# A nanobody against a Chloroflexota nucleotidyltransferase domain

Our target is a nucleotidyltransferase domain-containing protein from Chloroflexota, and this sequence may be just one domain of it.

Target: MSAKPFDTSVLDAALERERLALERERRQVVDRVLHLLDRWGPVYGIRSAYLFGSVARPGRFRQNSDVDLAVEQIDSQSFFRAWGHLSAELGRSLDLVELAHCPFAAKIRREGIEWTQST

The site spans strands with acidic side chains, loops with basic and aromatic ones, and neighbouring helices. Against it we set a nanobody.

Starting nanobody: QVQLQESGGGLVQAGSSLRLACAATGSFSSYAQMGWYRQAPGKQRGMVAIIYGDGYKQYADSVKGRFTISRDNAKNTVYLQMNSLKPEDTATYYCHARVLEDEDGDEDYYSYWGQGTQVTVSS

Predicted structure:
């Protein structure tokens, strides 16, 4: 007689709760970044941007994940101020990328969560 | 997988120079950017300099004119030449890379950090 299968139902339920909590946090982080861009994007000359990386992909986000943000434009003297300000408001590490210089910009534009300034 | 190894830190007097190196190992072919960040005790990690895949460079205002970032593509190594060092430059310096990796037909974005190298500038 083969051994009986190990019952993993308690572990499975705990893993599912963790997965759902991380997905809720991911969505909250996305919403917060979009609201920060609405308020502060124009101050730095950001007219359109994309969230990419783990924050943009369900199931990939972790508690210690950076927020990856790519901008189409930013005033040349605003890069560090925008990075520091948005990261501080978000309370989480932010990585900022200029799309004009990124070799995989097309993939980011295709797959990222887009933000554009309301006109 | 990508691994980043920093070297070149040390204890120097103000006005001296140091050259940091960050060697990247692993299988990949494209970077969005590579760069240097620093963190002093009790402070947030701050960007120092970055270089993009097309060679475009950005610098923090506090280091412009003193620091130069460069890349040797043949060695997959990024350098930070630090001249006219000041006590305010004292920090742990971290290498960072943003890459795109293919994982069984599912390309994804990854961020890699080095372990850090200490730079201490005495007056």
């Amino acid at each position: 007689m083969s051994a009986k299968p190990f019952d993993t139902s308690v572990l499975d339920a705990a893993l599912e709760r963790e997965r759902l909590a991380l997905e809720r946090e991911r969505r909250q982080v996305v919403d917060r970044v979009l609201h920060l861009l609405d308020r502060w994007g124009p101050v730095y000359g950001i007219r359109s941007a994309y969230l990419f990386g783990s924050v943009a992909r369900p199931g990939r986000f972790r508690q210690n994940s950076d927020v990856d943000l790519a901008v189409e434009q930013i005033d040349s003297q605003s890069f560090f101020r925008a990075w520091g300000h948005l990261s501080a408001e978000l309370g989480r590490s932010l990585d900022l990328v200029e799309l004009a210089h990124c070799p995989f910009a097309a993939k980011i534009r295709r797959e990222g969560i887009e933000w554009t300034q309301s006109t | 997988q990508v691994q980043l190894q920093e070297s070149g830190g040390g204890l120097v007097q103000a006005g001296s120079s140091l050259r940091l190196a960050c060697a990247a190992t692993g299988s990949f072919s494209s970077y969005a950017q590579m760069g240097w960040y620093r963190q002093a005790p009790g402070k947030q990690r701050g960007m120092v300099a970055i270089i993009y895949g097309d060679g475009y460079k950005q610098y923090a205002d506090s280091v412009k004119g003193r620091f130069t970032i460069s890349r040797d593509n043949a060695k997959n190594t990024v350098y930070l030449q630090m001249n006219s060092l000041k006590p305010e430059d004292t920090a742990t310096y971290y290498c960072h890379a943003r890459v795109l990796e293919d994982e069984d037909g599912d390309e994804d974005y990854y961020s890699y950090w080095g372990q850090g190298t200490q730079v201490t500038v005495s007056s």

Both chains are numbered sequentially, without an antibody numbering scheme. Nothing here is measured: the structures are predictions, and every judgement of binding derives from them.

At the outset, the binder's CDR3 lies against target Phe52 and Phe104, with charged contacts on either side. CDR2 meets target Phe79, Glu98 and His101, and the framework touches target Phe80. Each variant is built on, and compared with, the best design so far, which we call the working design.

## CDR3 and its neighbours

We begin with A32S/L100I, in CDR1 and CDR3, and predicted binding is about the same. Binder Ser32 keeps the alanine's contact with target Phe104 and adds Pro103. Binder Ile100 still touches target Phe104 but no longer Lys107, and the backbone hydrogen bond from binder Glu107 to that lysine disappears. Gains and losses may cancel, and we keep the starting design.

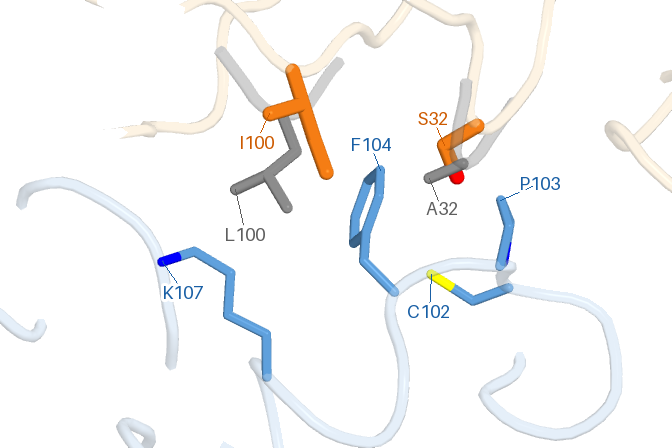
A32S/L100I beside target Pro103, Phe104 and Lys107, with old side chains in gray, new ones in orange and target residues in blue. Dashes in these pictures mark polar contacts in a single prediction; only those that persist from model to model count as bonds in the text.

D108E/S111D, both in CDR3, is expected to be a much weaker binder. Binder Asp108 forms salt bridges with target Arg57 and Arg60, and glutamate would carry that charge one carbon farther out. Binder Ser111 lies near target Asp66 and Asp95, which could repel another acid. The variant cannot be placed reliably, so both explanations are conjecture.

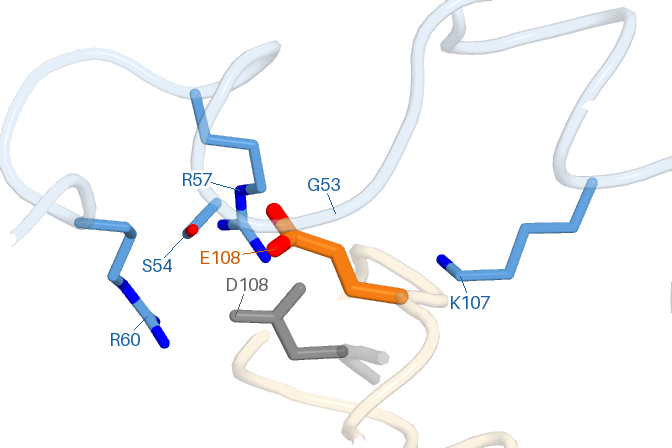
D108E, laid onto the working design's pose, near target Arg57 and Arg60.

With Y52G/Y109H, we again expect a far weaker binder. In CDR2, binder Tyr52 rests on target His101. In CDR3, binder Tyr109 fills a largely hydrophobic patch of target Phe52, Gly53, Phe104, Lys107 and Ile108. Removing one ring and making the other smaller and more polar plausibly costs packing, but there is no trustworthy pose to check.

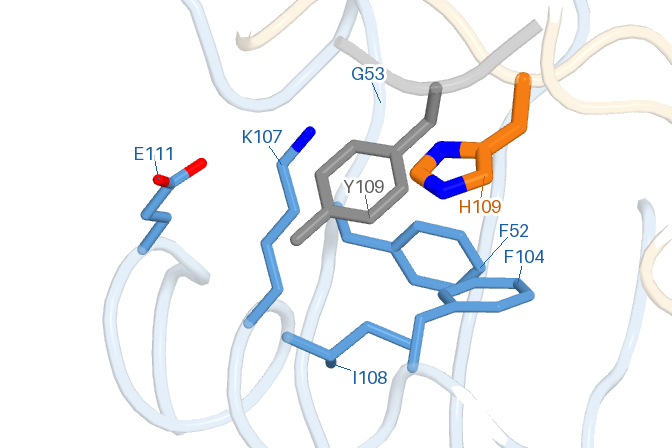
Y109H among target Phe52, Phe104, Lys107 and Ile108.

## CDR2 and the target's His101 loop

The CDR2 pair Y56W/Y59F leaves expected binding essentially unchanged. Binder Trp56 lies against target His101, as the tyrosine does, and adds a hydrogen bond to target Glu98. Binder position 59 only grazes target Phe80 with either ring. An extra hydrogen bond need not bring an advantage, and we leave these changes behind.

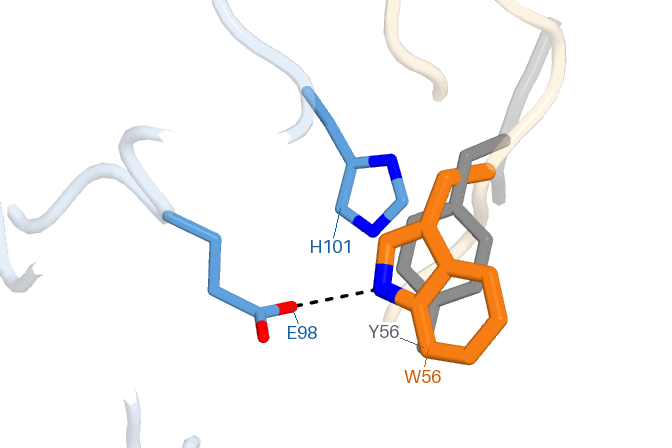
Y56W next to target Glu98 and His101.

D54E/D106E/Y109P is expected to be a much weaker binder. It lengthens two of the binder's acids: Asp54, which hydrogen-bonds to target His101, and Asp106, which pairs with target Arg57. Proline also removes the ring at binder position 109 and constrains the CDR3 backbone. That looks the most disruptive change, although the pose is too uncertain to tell.

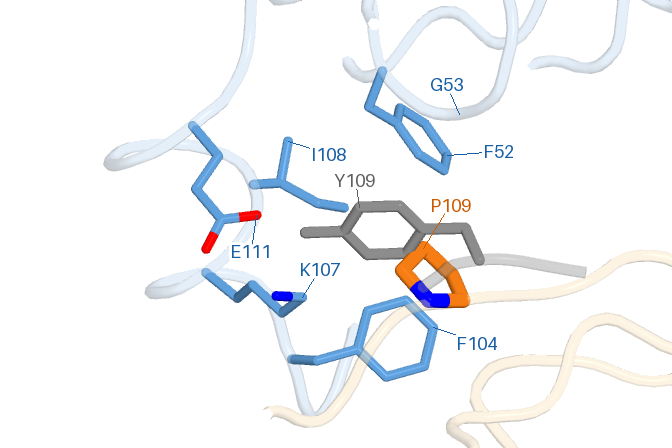
Y109P, laid onto the working design's pose, near target Phe52, Phe104 and Ile108.

For Y56D/Y59A, the prediction is a weaker binder. Binder Asp56 keeps contact with target His101 and hydrogen-bonds to it, but binder Asp54 loses its own bond to that histidine. Binder Ala59 has no steady contact. The two aspartates may compete for one partner, or the missing rings may have supported the loop.

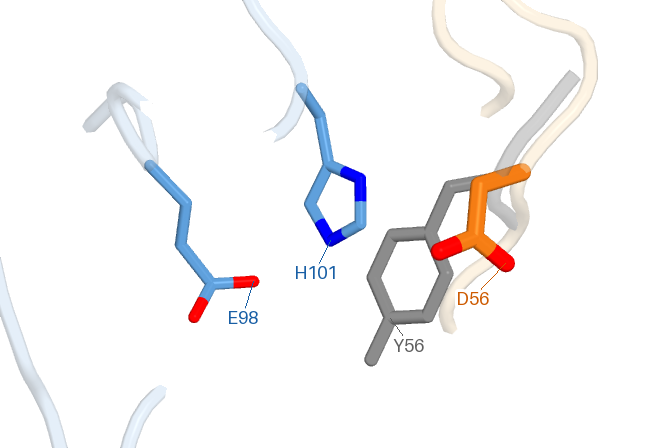
Y56D beside target Glu98 and His101.

Y52I/E107Q also gives a weaker predicted binder, with no dependable pose. Isoleucine replaces the flat binder ring that lies on target His101. Binder Glu107 bonds to target Lys107 through its backbone, which glutamine could do too, though the favourable charge is gone. We cannot separate the two effects.

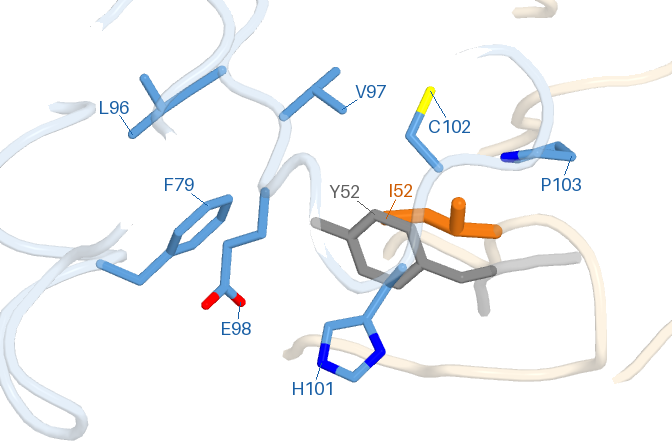
Y52I near target Phe79, Glu98 and His101.

## The acidic strands and the aromatic patch

Next is Y31V/Q58R, in CDR1 and CDR2, which is expected to be a stronger binder. Binder position 31 only brushes target Pro103 and Phe104, before and after. At binder position 58, glutamine touches target Phe79 and hydrogen-bonds to Glu98. Arginine keeps that packing, forms a salt bridge with Glu98 and reaches the backbone of target Ser76. Binder Tyr52 also gains a hydrogen bond to target Glu98. The charge pair is the likelier cause, though it is not tested alone here. This becomes the working design.

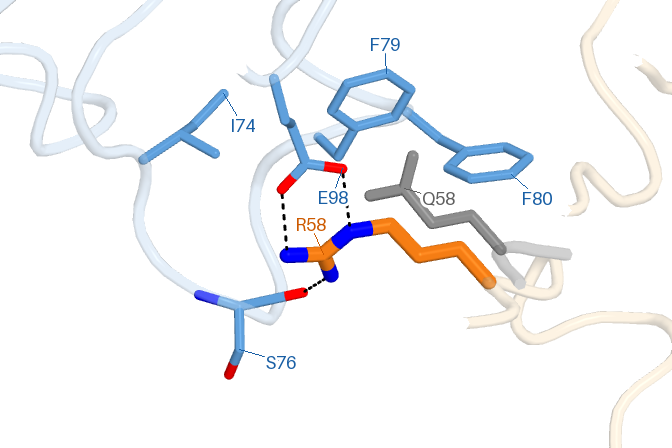
Q58R among target Ser76, Phe79 and Glu98.

Y52F/Y109F removes two hydroxyl groups, and we expect a far weaker binder. Binder Phe52 stays on target His101 but loses both its hydrogen bond and its packing with target Glu98. Binder Phe109 keeps most of the hydrophobic patch, but loses target Gly53 and a hydrogen bond the tyrosine now makes to target Glu111. This variant alone cannot tell us which hydroxyl matters.

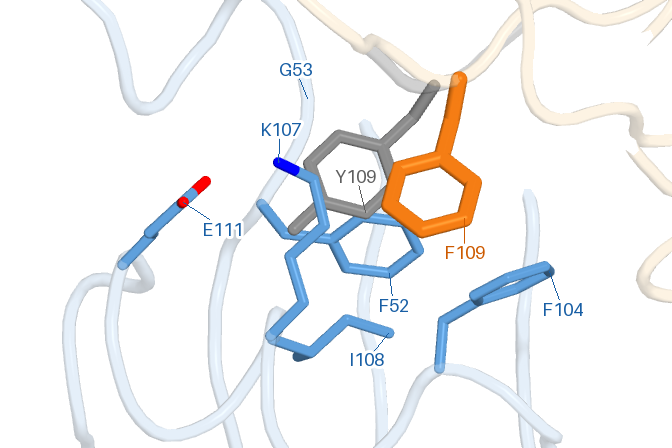
Y109F with target Phe52, Gly53, Phe104 and Glu111.

The single CDR3 change R98L is expected to make a much stronger binder. Binder Arg98 touches target Phe52 and forms salt bridges with target Asp68 and Asp95. Leucine keeps the Phe52 contact and gives up both bridges. Meanwhile, binder His96 gains a hydrogen bond to target Asp95, and binder Ser111 gains one to target Asp66.

Why might that trade pay? Burying a charge means stripping away its water, a cost that salt bridges do not always recover. A compact hydrophobic side chain may suit the spot beside target Phe52 better, while letting polar neighbours reach the acids. We carry R98L forward.

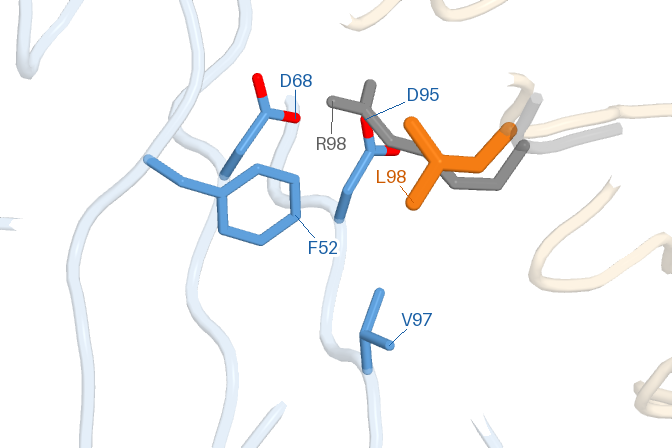
R98L beside target Phe52, Asp68 and Asp95.

## The rings at binder positions 52 and 109

From Y52W/D54E/Y109W we get a weaker predicted binder. By now, binder Tyr52 hydrogen-bonds to both the side chain and the backbone of target Glu98. Tryptophan makes neither bond, and it reaches target Phe79 while binder Ile50 loses that contact. Binder Glu54 gives up the hydrogen bond to target His101, and binder Trp109 loses target Lys107 and Glu111. A few new contacts elsewhere apparently do not compensate.

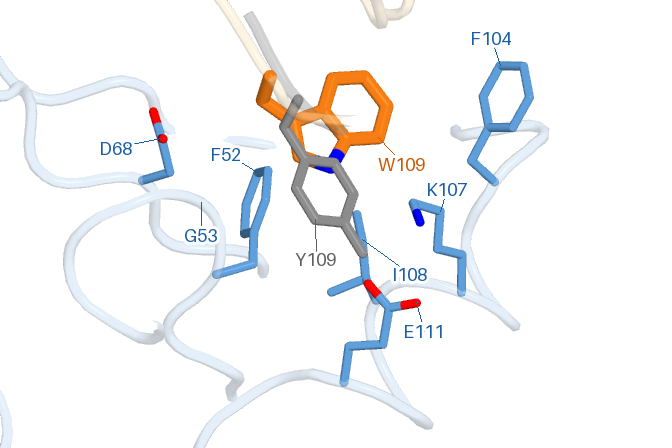
Y109W among target Phe52, Phe104, Lys107 and Ile108.

Y52W on its own is also expected to be a weaker binder. The new ring touches target Phe79 and His101, but the bonds to target Glu98 vanish, and binder Ile50 again loses its contact with target Phe79. We can infer that tyrosine suits this position in both size and hydrogen bonding.

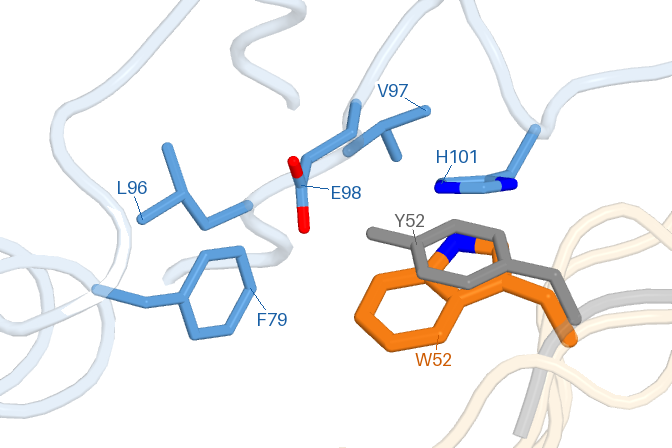
Y52W between target Phe79, Glu98 and His101.

With R58K/Y109F, the expectation is a stronger binder. Binder Lys58 keeps the salt bridge to target Glu98, adds contact with target Phe80, and moves its backbone partner from target Ser76 to Ile74. Binder Phe109 retains the hydrophobic patch without the bond to target Glu111. Binder Glu107 now forms a salt bridge with target Lys107, while binder Tyr52 loses its bond to the side chain of target Glu98.

Neither change can claim the gain alone, and both enter the working design. Since phenylalanine is acceptable at 109 here, suspicion for the Y52F/Y109F result shifts toward Y52F, though the background differs.

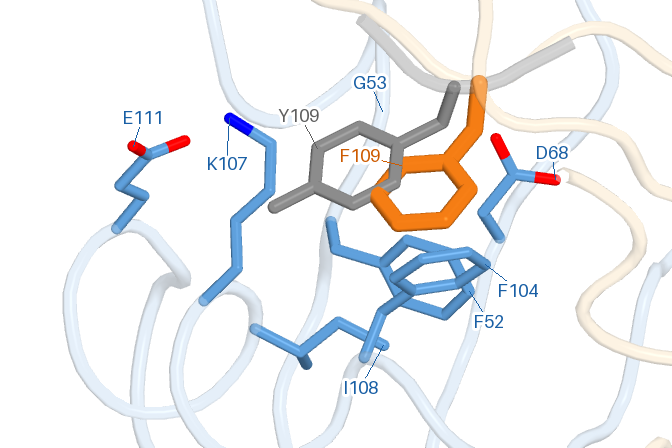
Y109F against target Phe52, Phe104, Lys107 and Ile108.

## Binder position 58 and its surroundings

A32V/K58R makes no appreciable difference to predicted binding. Binder Val32 touches target Phe104 just as alanine does. Binder Arg58 keeps the salt bridge to target Glu98 and hydrogen-bonds to target Ser76. Binder Tyr52 regains its side-chain bond to target Glu98, but binder Gln33 loses one to the backbone of target Leu96. Either basic residue seems to serve at 58, and the working design stays as it is.

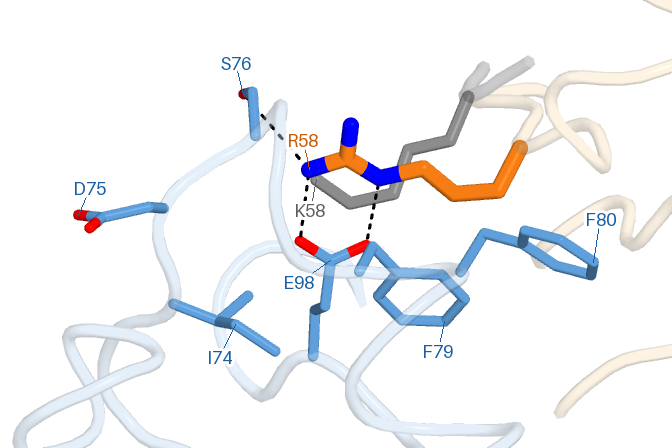
K58R near target Ile74, Ser76, Phe79 and Glu98.

S30G/Y56V/K58R, spanning CDR1 and CDR2, is expected to be a stronger binder. Binder position 30 remains at the fringe of target Phe104, and binder Val56 still touches target His101 without a ring. Binder Arg58 pairs with target Glu98, and binder Ile50 and Tyr52 recover their contacts with target Phe79 and Glu98. Binder Glu107 loses its salt bridge to target Lys107.

A32V/K58R shows similar recoveries without a gain, so the contacts do not really explain this result. The smaller residues at 30 and 56 may help the loops settle. We keep all three changes.

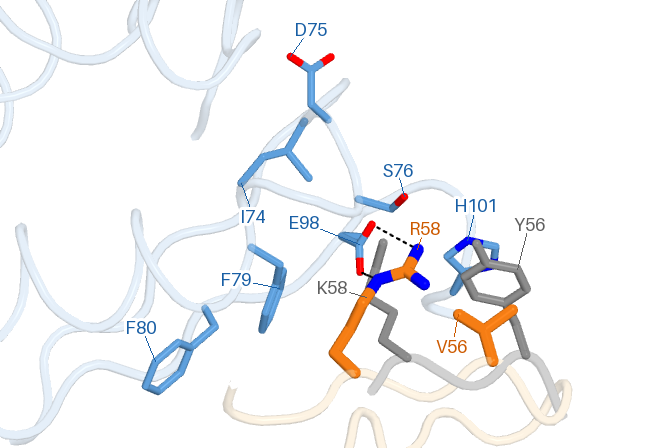
K58R and Y56V with target Ser76, Phe79, Glu98 and His101.

Reversing a charge with R58E yields a weaker predicted binder. The salt bridge to target Glu98 gives way to two acids close together, the packing on target Ser76 and Phe79 is lost, and binder Tyr52 loses a hydrogen bond to that same glutamate. Because this change stands alone, it supports a preference for positive charge here. We retain arginine.

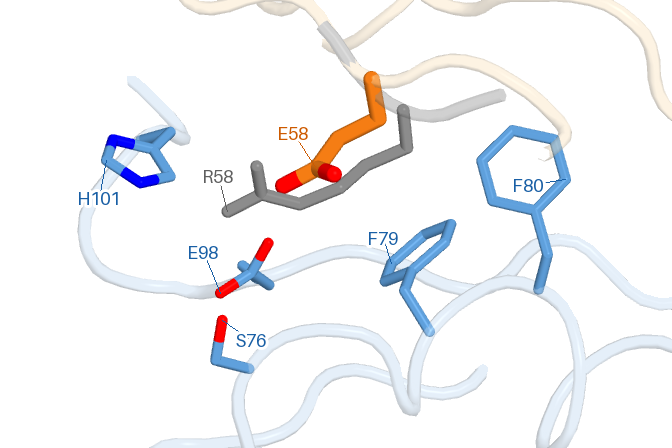
R58E facing target Glu98, with Ser76 and Phe79 nearby.

## The interface as a whole

The best design overall carries S30G/Y31V/Y56V/Q58R/R98L/Y109F. It is expected to be a much stronger binder than the starting nanobody, and its interface is predicted with confidence.

Final nanobody: QVQLQESGGGLVQAGSSLRLACAATGSFSGVAQMGWYRQAPGKQRGMVAIIYGDGVKRYADSVKGRFTISRDNAKNTVYLQMNSLKPEDTATYYCHALVLEDEDGDEDFYSYWGQGTQVTVSS

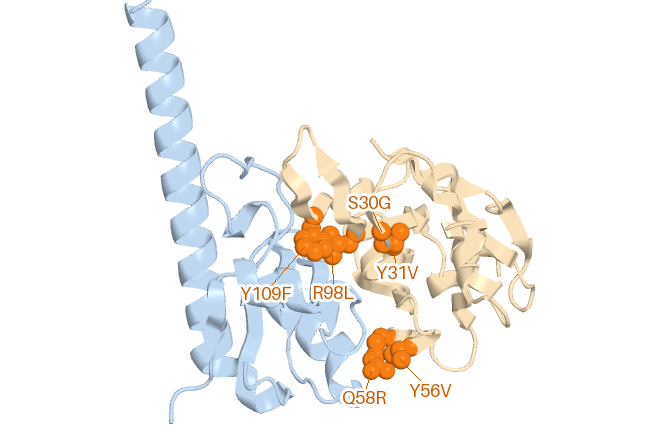
The final complex, with the target in pale blue, the binder in pale orange and the side chains that differ from the start as orange spheres.

What does this target want? In CDR3, the predictions favor leucine over arginine at binder position 98, against target Phe52, with neighbouring His96 and Ser111 hydrogen-bonding to the target's aspartates. They favor phenylalanine or tyrosine at binder position 109, in the patch around target Phe104 and Ile108. Binder Asp106 and Asp108 complement target Arg57 and Arg60, although neither is tested alone.

In CDR2, the predictions favor tyrosine at binder position 52, against target Glu98 and His101, and arginine or lysine at 58 to pair with that glutamate. Binder Asp54 hydrogen-bonds to target His101, while position 56 accepts hydrophobic side chains from valine to tryptophan. The binder's framework residues Tyr37 and Met47 add packing against the target helix bearing Phe79, Phe80 and Trp83.

The predictions argue against an acid at binder position 58 and against replacing binder Tyr52. More tentatively, since these changes come in combinations, they disfavor acids at 56 or 111, longer acids at 54, 106 or 108, and histidine, proline or tryptophan at 109.